Editing a minibinder against ribosome-binding factor A

The target was ribosome-binding factor A: MKRQRARRLGELLKKEISDIILREVKDPRIGFISVTDVEVSNDLRHAKVFVSVYGDEKERKETMEGLEKATGYIRKLIGERVKVYYTPEILFRYDDSLEHGARINELLKKVKEEEESDREEG

The starting binder was: SEERERERDHIIYEIAIYLYMYGLRRSGLVSPGSPNAPFAAAAYEAGRDEPTPDEVREAIDVLRERPGDRFASPIRVLEELLRDLEAQ

Predicted structure:
Amino acid sequence: MKRQRARRLGELLKKEISDIILREVKDPRIGFISVTDVEVSNDLRHAKVFVSVYGDEKERKETMEGLEKATGYIRKLIGERVKVYYTPEILFRYDDSLEHGARINELLKKVKEEEESDREEG
Amino acid sequence: SEERERERDHIIYEIAIYLYMYGLRRSGLVSPGSPNAPFAAAAYEAGRDEPTPDEVREAIDVLRERPGDRFASPIRVLEELLRDLEAQ
């Protein structure tokens, strides 16, 4: 019940936060990132947002600083987009997993599927 | 639909990440000890059919549409890749 709602909210926040960062956040310190997971606490009041950063060590550090500075703005936009009683407090964490190679294969699959879909529609 | 356009933009953004890492690896700009070295190597191997100028151009366009100058450095890498591909 609470755990299931927390997981569903996490999935929704992953989509919305990814879009907010892509479209609304201006801070030049924030480079290429992927939101890899969002873990929502069982009381739905806190969201830990894991990010991968595609760049060198300096770009990683600057990106995490920029995300931390933008946290309040991002939370505000979540509250406008997501209908919840309480908008979770947001905390960004760097994801240092070795899954990057598997991630690139997933990206290539999506590209091929999108190309086929465009041909059928076009 | 607006949701399909959002999904398309995110797919192109992910392609731009791939092309950026491909370009860095191709240019020898990735340190072997970097956390991104395995990702850059995988991107370069996955690019067995070289990226096309149109693909790189589309990625640059998506990044330029983002607010601010967030992607100025990645765009320079992609522009160099584009010049190299067009010179062939």
């Amino acid at each position: 019940m609470k755990r299931q709602r927390a997981r569903r909210l996490g999935e929704l926040l992953k989509k919305e936060i990814s879009d907010i960062i892509l479209r609304e956040v201006k801070d030049p310190r924030i480079g290429f990132i992927s939101v890899t997971d969002v873990e929502v606490s069982n009381d739905l009041r806190h969201a830990k947002v894991f990010v991968s950063v595609y760049g060198d060590e300096k770009e990683r550090k600057e990106t995490m600083e920029g995300l931390e500075k933008a946290t309040g703005y991002i939370r505000k936009l979540i509250g406008e987009r997501v209908k919840v009683y309480y908008t979770p407090e947001i905390l960004f964490r760097y994801d240092d997993s070795l899954e990057h190679g598997a991630r690139i294969n997933e990206l290539l699959k999506k590209v091929k599927e999108e190309e086929e879909s465009d041909r059928e529609e076009g | 639909s607006e949701e399909r356009e959002r999904e398309r933009d995110h797919i192109i953004y992910e392609i731009a990440i791939y092309l950026y890492m491909y370009g860095l690896r191709r240019s020898g700009l990735v340190s072997p000890g970097s956390p991104n070295a395995p990702f850059a190597a995988a991107a370069y191997e996955a690019g067995r059919d070289e990226p096309t100028p149109d693909e790189v151009r589309e990625a640059i366009d998506v990044l330029r549409e983002r607010p601010g100058d967030r992607f100025a450095s990645p765009i320079r890498v992609l522009e160099e890749l584009l010049r190299d591909l067009e010179a062939q």

All structures and binding outcomes here were predicted from computer-generated models of the complex, and none was measured.

The R70I edit was predicted to compromise affinity severely. In the starting design, this binder loop arginine hydrogen-bonded to the backbone of target I21, V25, I30 and G31 and lay against K26, D27 and I30. With isoleucine, the binder could not be placed reliably. An arginine side chain can donate hydrogen bonds to several carbonyls at once and isoleucine to none, so the edit probably removed an anchor.

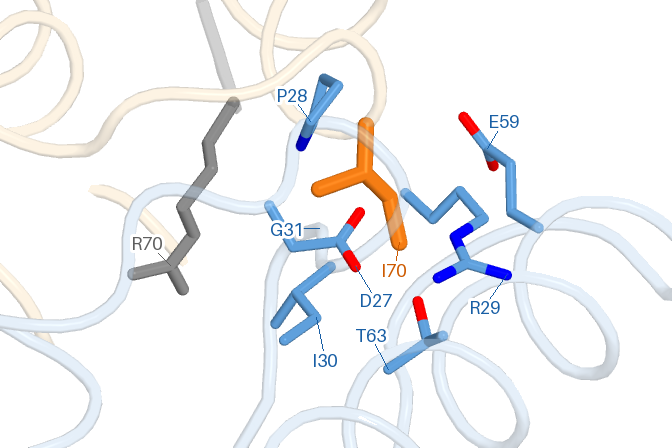
R70I laid onto the earlier pose near target D27, I30 and G31, with the old side chain gray, the new one orange and target residues blue. Dashes in these pictures mark polar contacts in a single prediction; the text goes by what most predictions agree on, which may be fewer bonds.

The N36Q variant's affinity was estimated to be higher than the starting design's, and it became the incumbent, the best design so far and the base for further edits. In binder helix 2, asparagine had touched target G55 and hydrogen-bonded to its backbone. Glutamine gave up that bond but reached both G55 and D56. Its extra methylene may have fitted it better to this target loop.

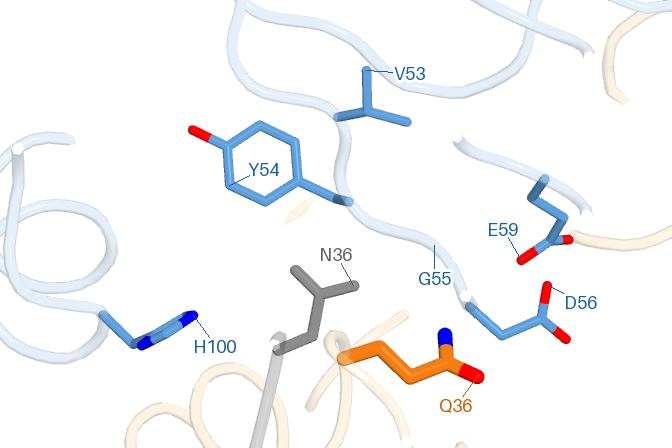
N36Q beside target Y54, G55 and D56.

Modeling suggested that, upon I17M, the binder lost much of its affinity. In helix 1, isoleucine touched target F32, Y54 and L107, whereas methionine kept only the two aromatics. Both side chains are hydrophobic, so shape was the likelier issue: a branched isoleucine may fill this space better than a flexible, linear chain.

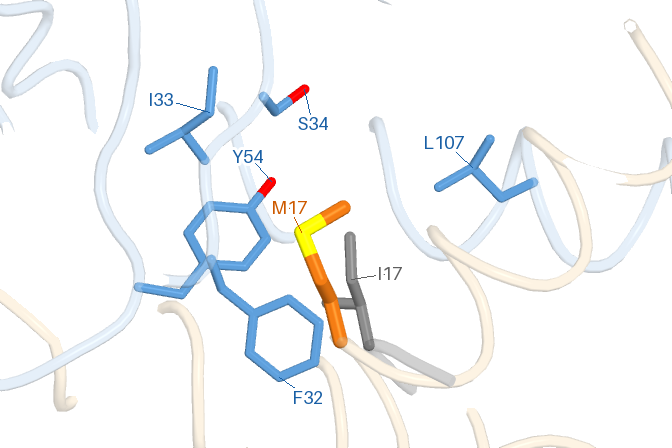
I17M among target F32, Y54 and L107.

Introduced into the incumbent, P67F produced essentially no change in predicted binding and was not kept. The loop proline had rested on target R23, E24 and K26, while phenylalanine met L22 instead. Nearby, binder R66 left target L22, and binder R70 exchanged a backbone bond to target G31 for one to L22. The gains and losses may have cancelled.

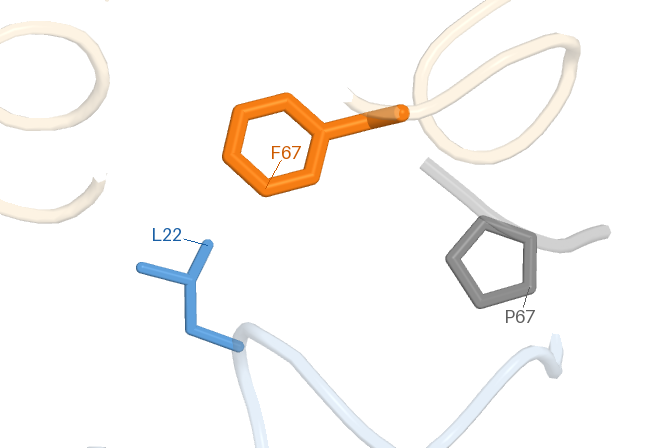
P67F near target L22, with the old binder laid onto the new pose.

With M21L, the predicted interface was better than the incumbent's, and the edit was carried forward alongside N36Q. Both side chains touched target Y54 from helix 1. Elsewhere, binder Q36 gained a hydrogen bond to the Y54 backbone, and binder R4 and I11 settled against target E121 and K110, respectively. Leucine has fewer rotatable bonds than methionine and may have offered the tyrosine a steadier surface.

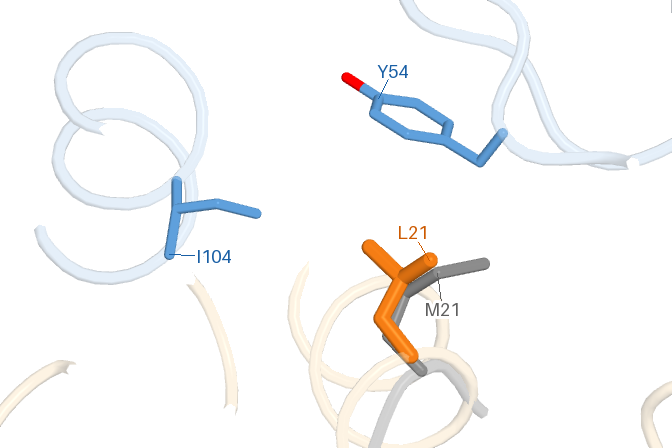
M21L beside target Y54 and I104.

The binder with R70Q was a far weaker predicted hit than the incumbent. Arginine had been bonded to the backbone of target I21, V25 and I30, and the variant yielded no trustworthy bound arrangement. Glutamine can donate hydrogen bonds, but it is shorter and uncharged. Together with R70I, this suggested that the site needed arginine's reach and guanidinium group.

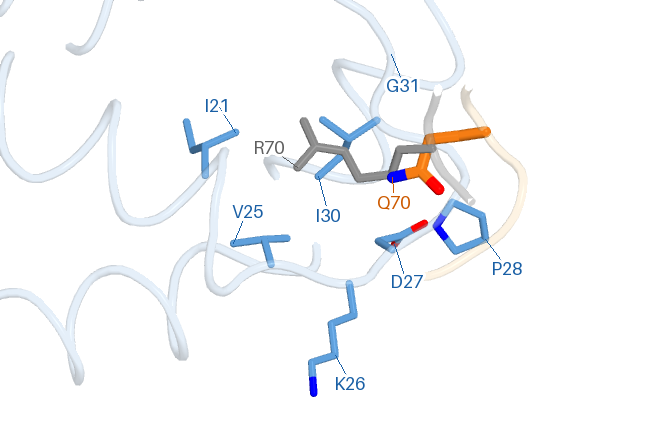
R70Q near target I21, V25, I30 and G31.

The A16E edit sharply reduced computed affinity. Alanine in binder helix 1 sat against target F32, as did the glutamate, but the salt bridges from binder R4 and R8 to target E121 and E114 disappeared. Pressing a larger, charged group against an aromatic ring probably cost both room and hydration.

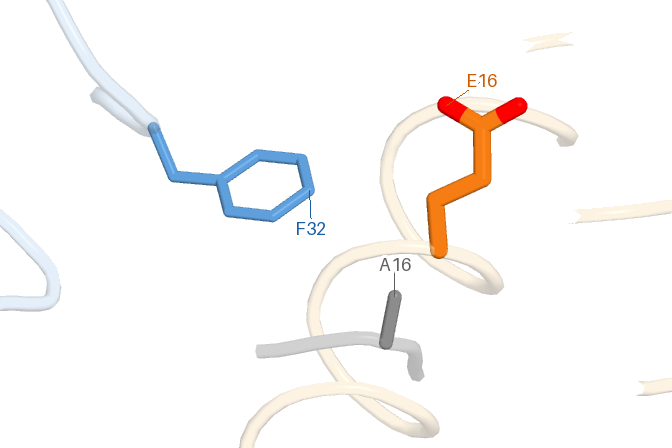
A16E against target F32.

The affinity of the Q36N variant, a reversion, was estimated to be far below the incumbent's. Asparagine touched target Y54 and G55 and bonded to the backbone of G55 in place of Y54, but it no longer reached D56. The binder's R4 and R8 salt bridges also went. The result agreed with N36Q and again pointed to the value of the longer amide.

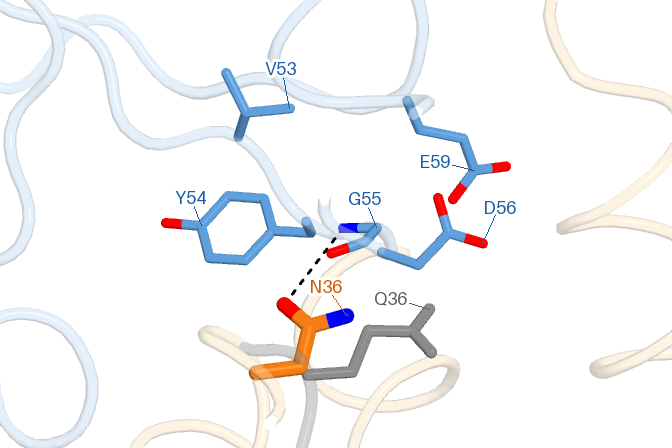
Q36N beside target Y54, G55 and D56.

Modeling indicated that E14I cost the binder affinity. The helix 1 glutamate had lain along target L107 and K110, while isoleucine touched L107 and V111. Binder E7 now sat near the similarly charged target E114, and binder E3 and R8 lost their salt bridges. Glutamate may suit this mixed surface because its methylenes can meet leucine while its charge stays near lysine.

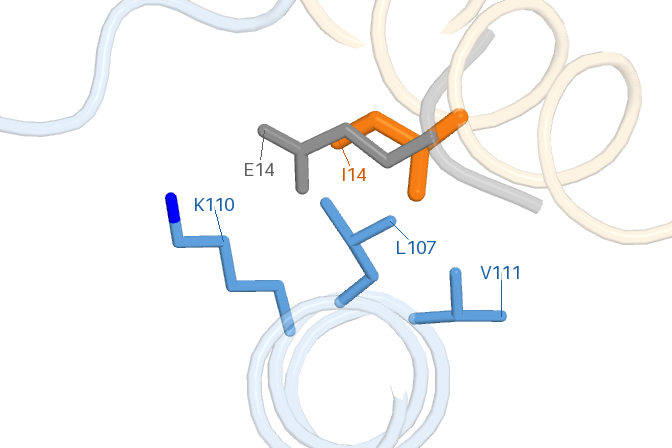
E14I among target L107, K110 and V111.

Placed in the incumbent, R66E produced a large loss in predicted binding. This binder loop arginine touched target L22 and lay close to the positive R23, so an acid might have seemed helpful. Glutamate kept the L22 contact but formed no salt bridge with R23, and bridges from binder E3 and R4 were lost. The local contacts did not explain so large a drop.

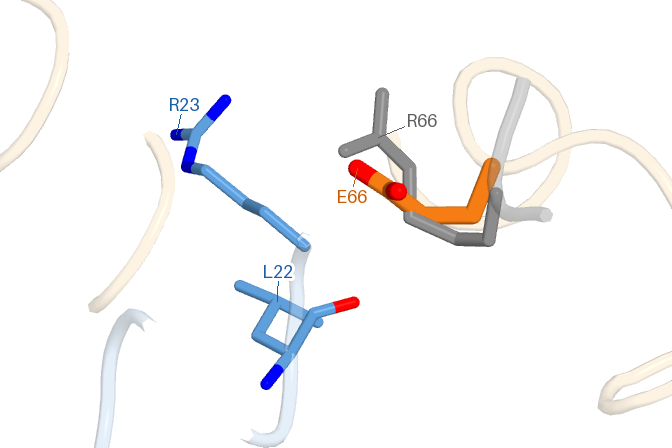
R66E near target L22 and R23.

For Q36E, the modeled interface was much worse than the incumbent's. Glutamate still touched target G55 but lost the bond to the Y54 backbone and brought a negative charge near D56 and E59. Since glutamate and glutamine are nearly the same shape, repulsion and the missing hydrogen-bond donor were the likely causes.

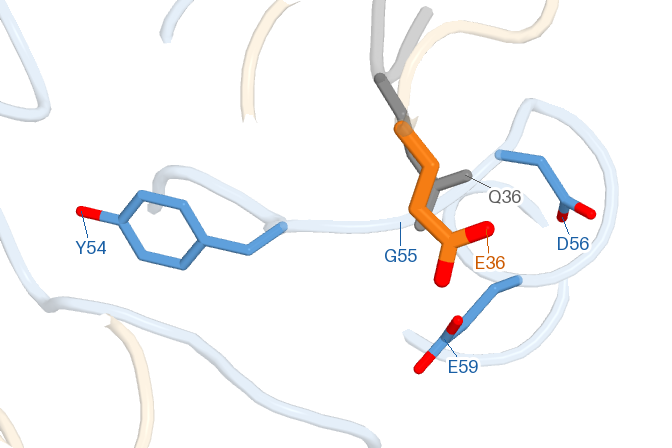
Q36E near target G55, D56 and E59.

The binder carrying Q36H was predicted to be a much weaker hit than the incumbent. Histidine only grazed target D56, giving up the G55 contact and the Y54 backbone bond. Its rigid ring probably could not follow the loop as glutamine did. Of the residues tried here, only glutamine combined length, flexibility and neutrality.

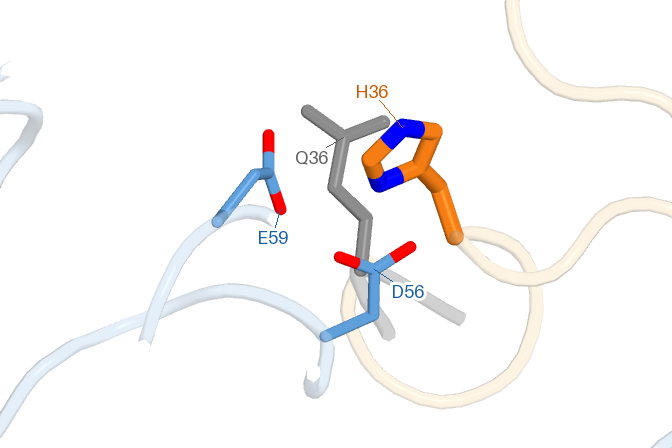
Q36H near target D56 and E59, with the old binder laid onto the new pose.

The A43V edit heavily compromised predicted affinity. Alanine and valine in binder helix 2 each just brushed target I104, so the direct contact offered little explanation. Contacts along helix 1 shifted, however, with binder I11, E14 and I17 leaving target E114, K110 and L107, respectively. Valine is bulkier and less favorable in helices, and it may have disturbed the binder's own packing.

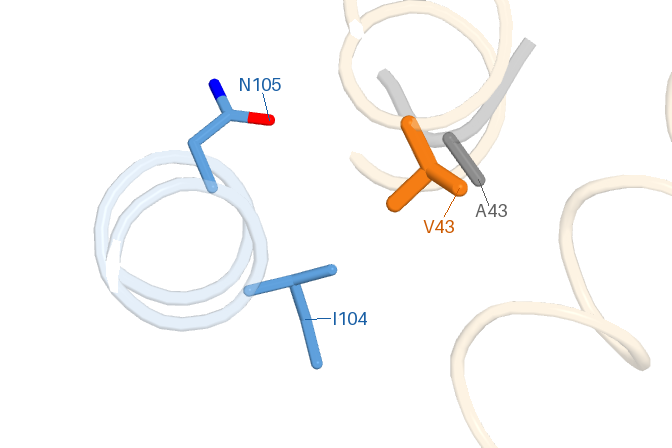
A43V beside target I104 and N105.

The V62F variant's affinity was estimated to exceed the incumbent's, and the edit joined N36Q and M21L. Valine in helix 3 had made no consistent contact with the target, whereas phenylalanine reached target L22. Binder R48 also gained a salt bridge with target E115 and binder F71 met target G31, although binder R4 let go of target E121. The ring plausibly helped by covering more hydrophobic surface.

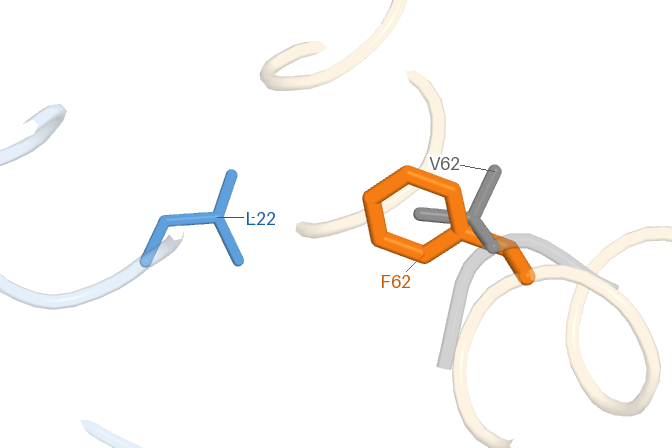
V62F beside target L22.

Modeling suggested that, upon E7K, the binder retained about the same affinity, so the incumbent stayed. The helix 1 glutamate had no regular target partner, while lysine lay against target E114 and formed a salt bridge with it. Ion pairs near solvent often add little, since both charges are already well hydrated, and that may have applied here.

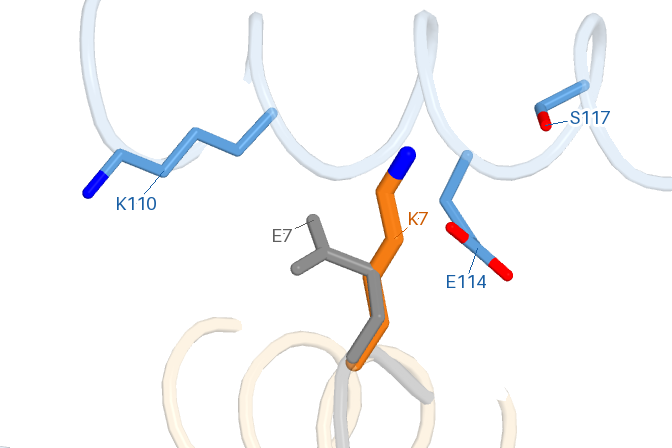
E7K near target K110, E114 and S117.

Introduced into the incumbent, L21I produced a steep loss in computed binding. Leucine had rested on target Y54, but its isomer hardly reached it. Binder I11, I17 and P35 also lost their contacts with target K110, L107 and E57, respectively. Moving the branch closer to the backbone probably withdrew bulk from where the tyrosine lay.

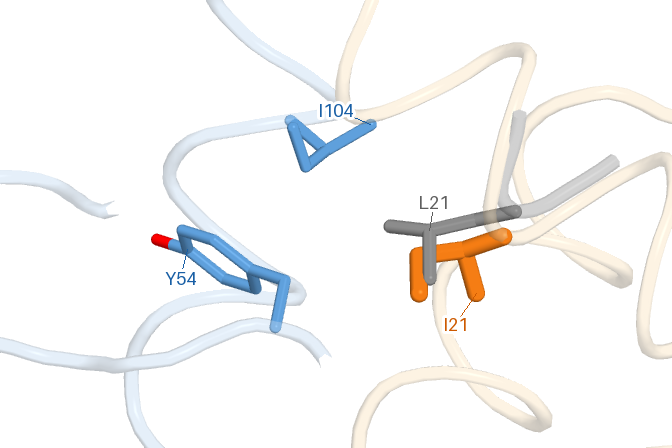
L21I beside target Y54 and I104.

With L21V, the predicted interface was far poorer than the incumbent's. Valine made only glancing contact with target Y54, and binder Q36 lost its bond to that residue's backbone. Methionine and leucine both engaged the tyrosine and the two beta-branched residues scarcely did, which suggested that this position needed hydrophobic bulk farther from the helix.

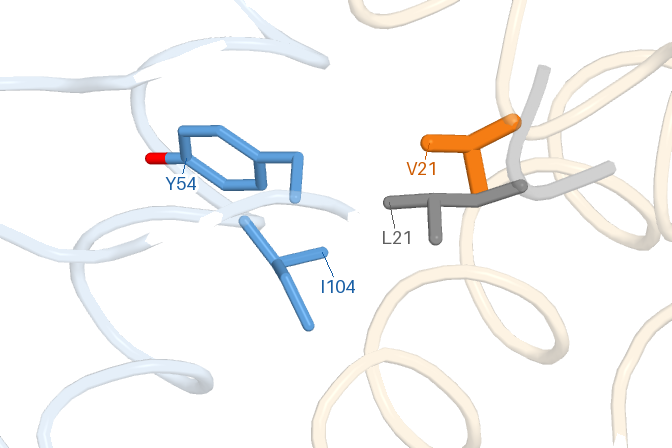
L21V beside target Y54 and I104.

The binder with I17Y was a far weaker hit than the incumbent in the models. Tyrosine kept target F32 and Y54 but traded L107 for I104. Meanwhile, binder L21 came off target Y54 and binder Q36 lost its backbone bond, as though the large ring had crowded its neighbors. Like methionine, it failed to reproduce isoleucine's contact with target L107.

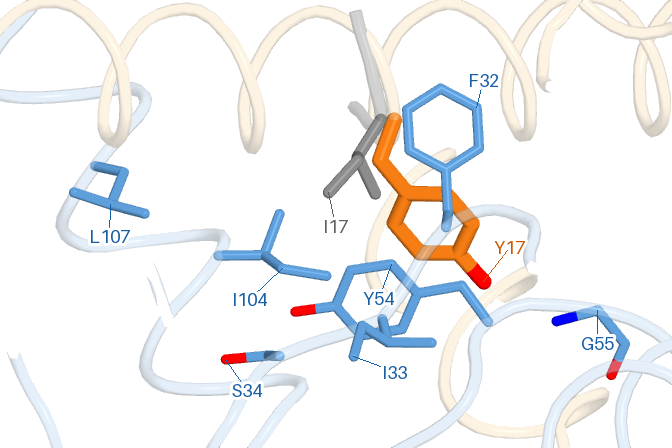
I17Y among target F32, Y54, I104 and L107.

The P67V edit lowered predicted affinity. Proline touched target R23 and K26, valine kept only K26, and binder F71 lost target G31. Phenylalanine had also given up R23 without a net penalty, but it had found L22. Valine may have lost proline's fit without supplying any such compensation.

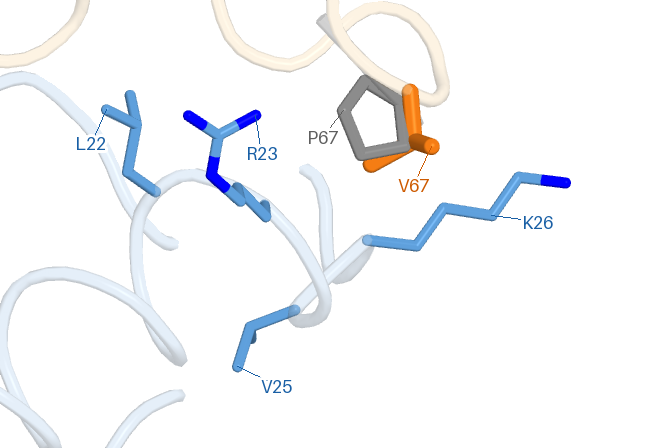
P67V near target R23 and K26.

The best design overall carried M21L+N36Q+V62F. It was predicted to bind far better than the start, and its interface was modeled with confidence.

Its sequence was: SEERERERDHIIYEIAIYLYLYGLRRSGLVSPGSPQAPFAAAAYEAGRDEPTPDEVREAIDFLRERPGDRFASPIRVLEELLRDLEAQ

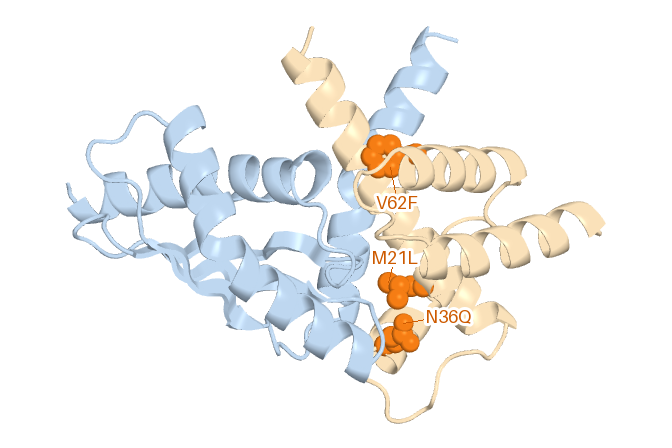
The final complex, with the target pale blue, the binder pale orange and the side chains from M21L+N36Q+V62F as orange spheres.

For this target, the predictions favored closely fitted hydrophobic side chains around target L22, F32, Y54 and L107. On the binder, that meant a small alanine at 16 against F32, isoleucine at 17 spanning F32, Y54 and L107, leucine at 21 on Y54, and phenylalanine at 62 reaching L22. They also favored two polar side chains that bonded to target backbone: arginine at 70 for the stretch from I21 to G31, and glutamine at 36 for the loop from Y54 to D56. Binder H10, Y13 and F39 contacted the target broadly too, but were never varied.

The predictions argued against replacing binder R70, against the shorter, acidic or ring-shaped residues tried at 36, against beta-branching at 21 or 43, and against methionine or tyrosine at 17. They also disfavored glutamate at 16 or 66, isoleucine at 14 and valine at 67, where proline or phenylalanine served about equally. An added salt bridge at position 7 brought no predicted benefit, and every gain came from an uncharged side chain of a different length or shape.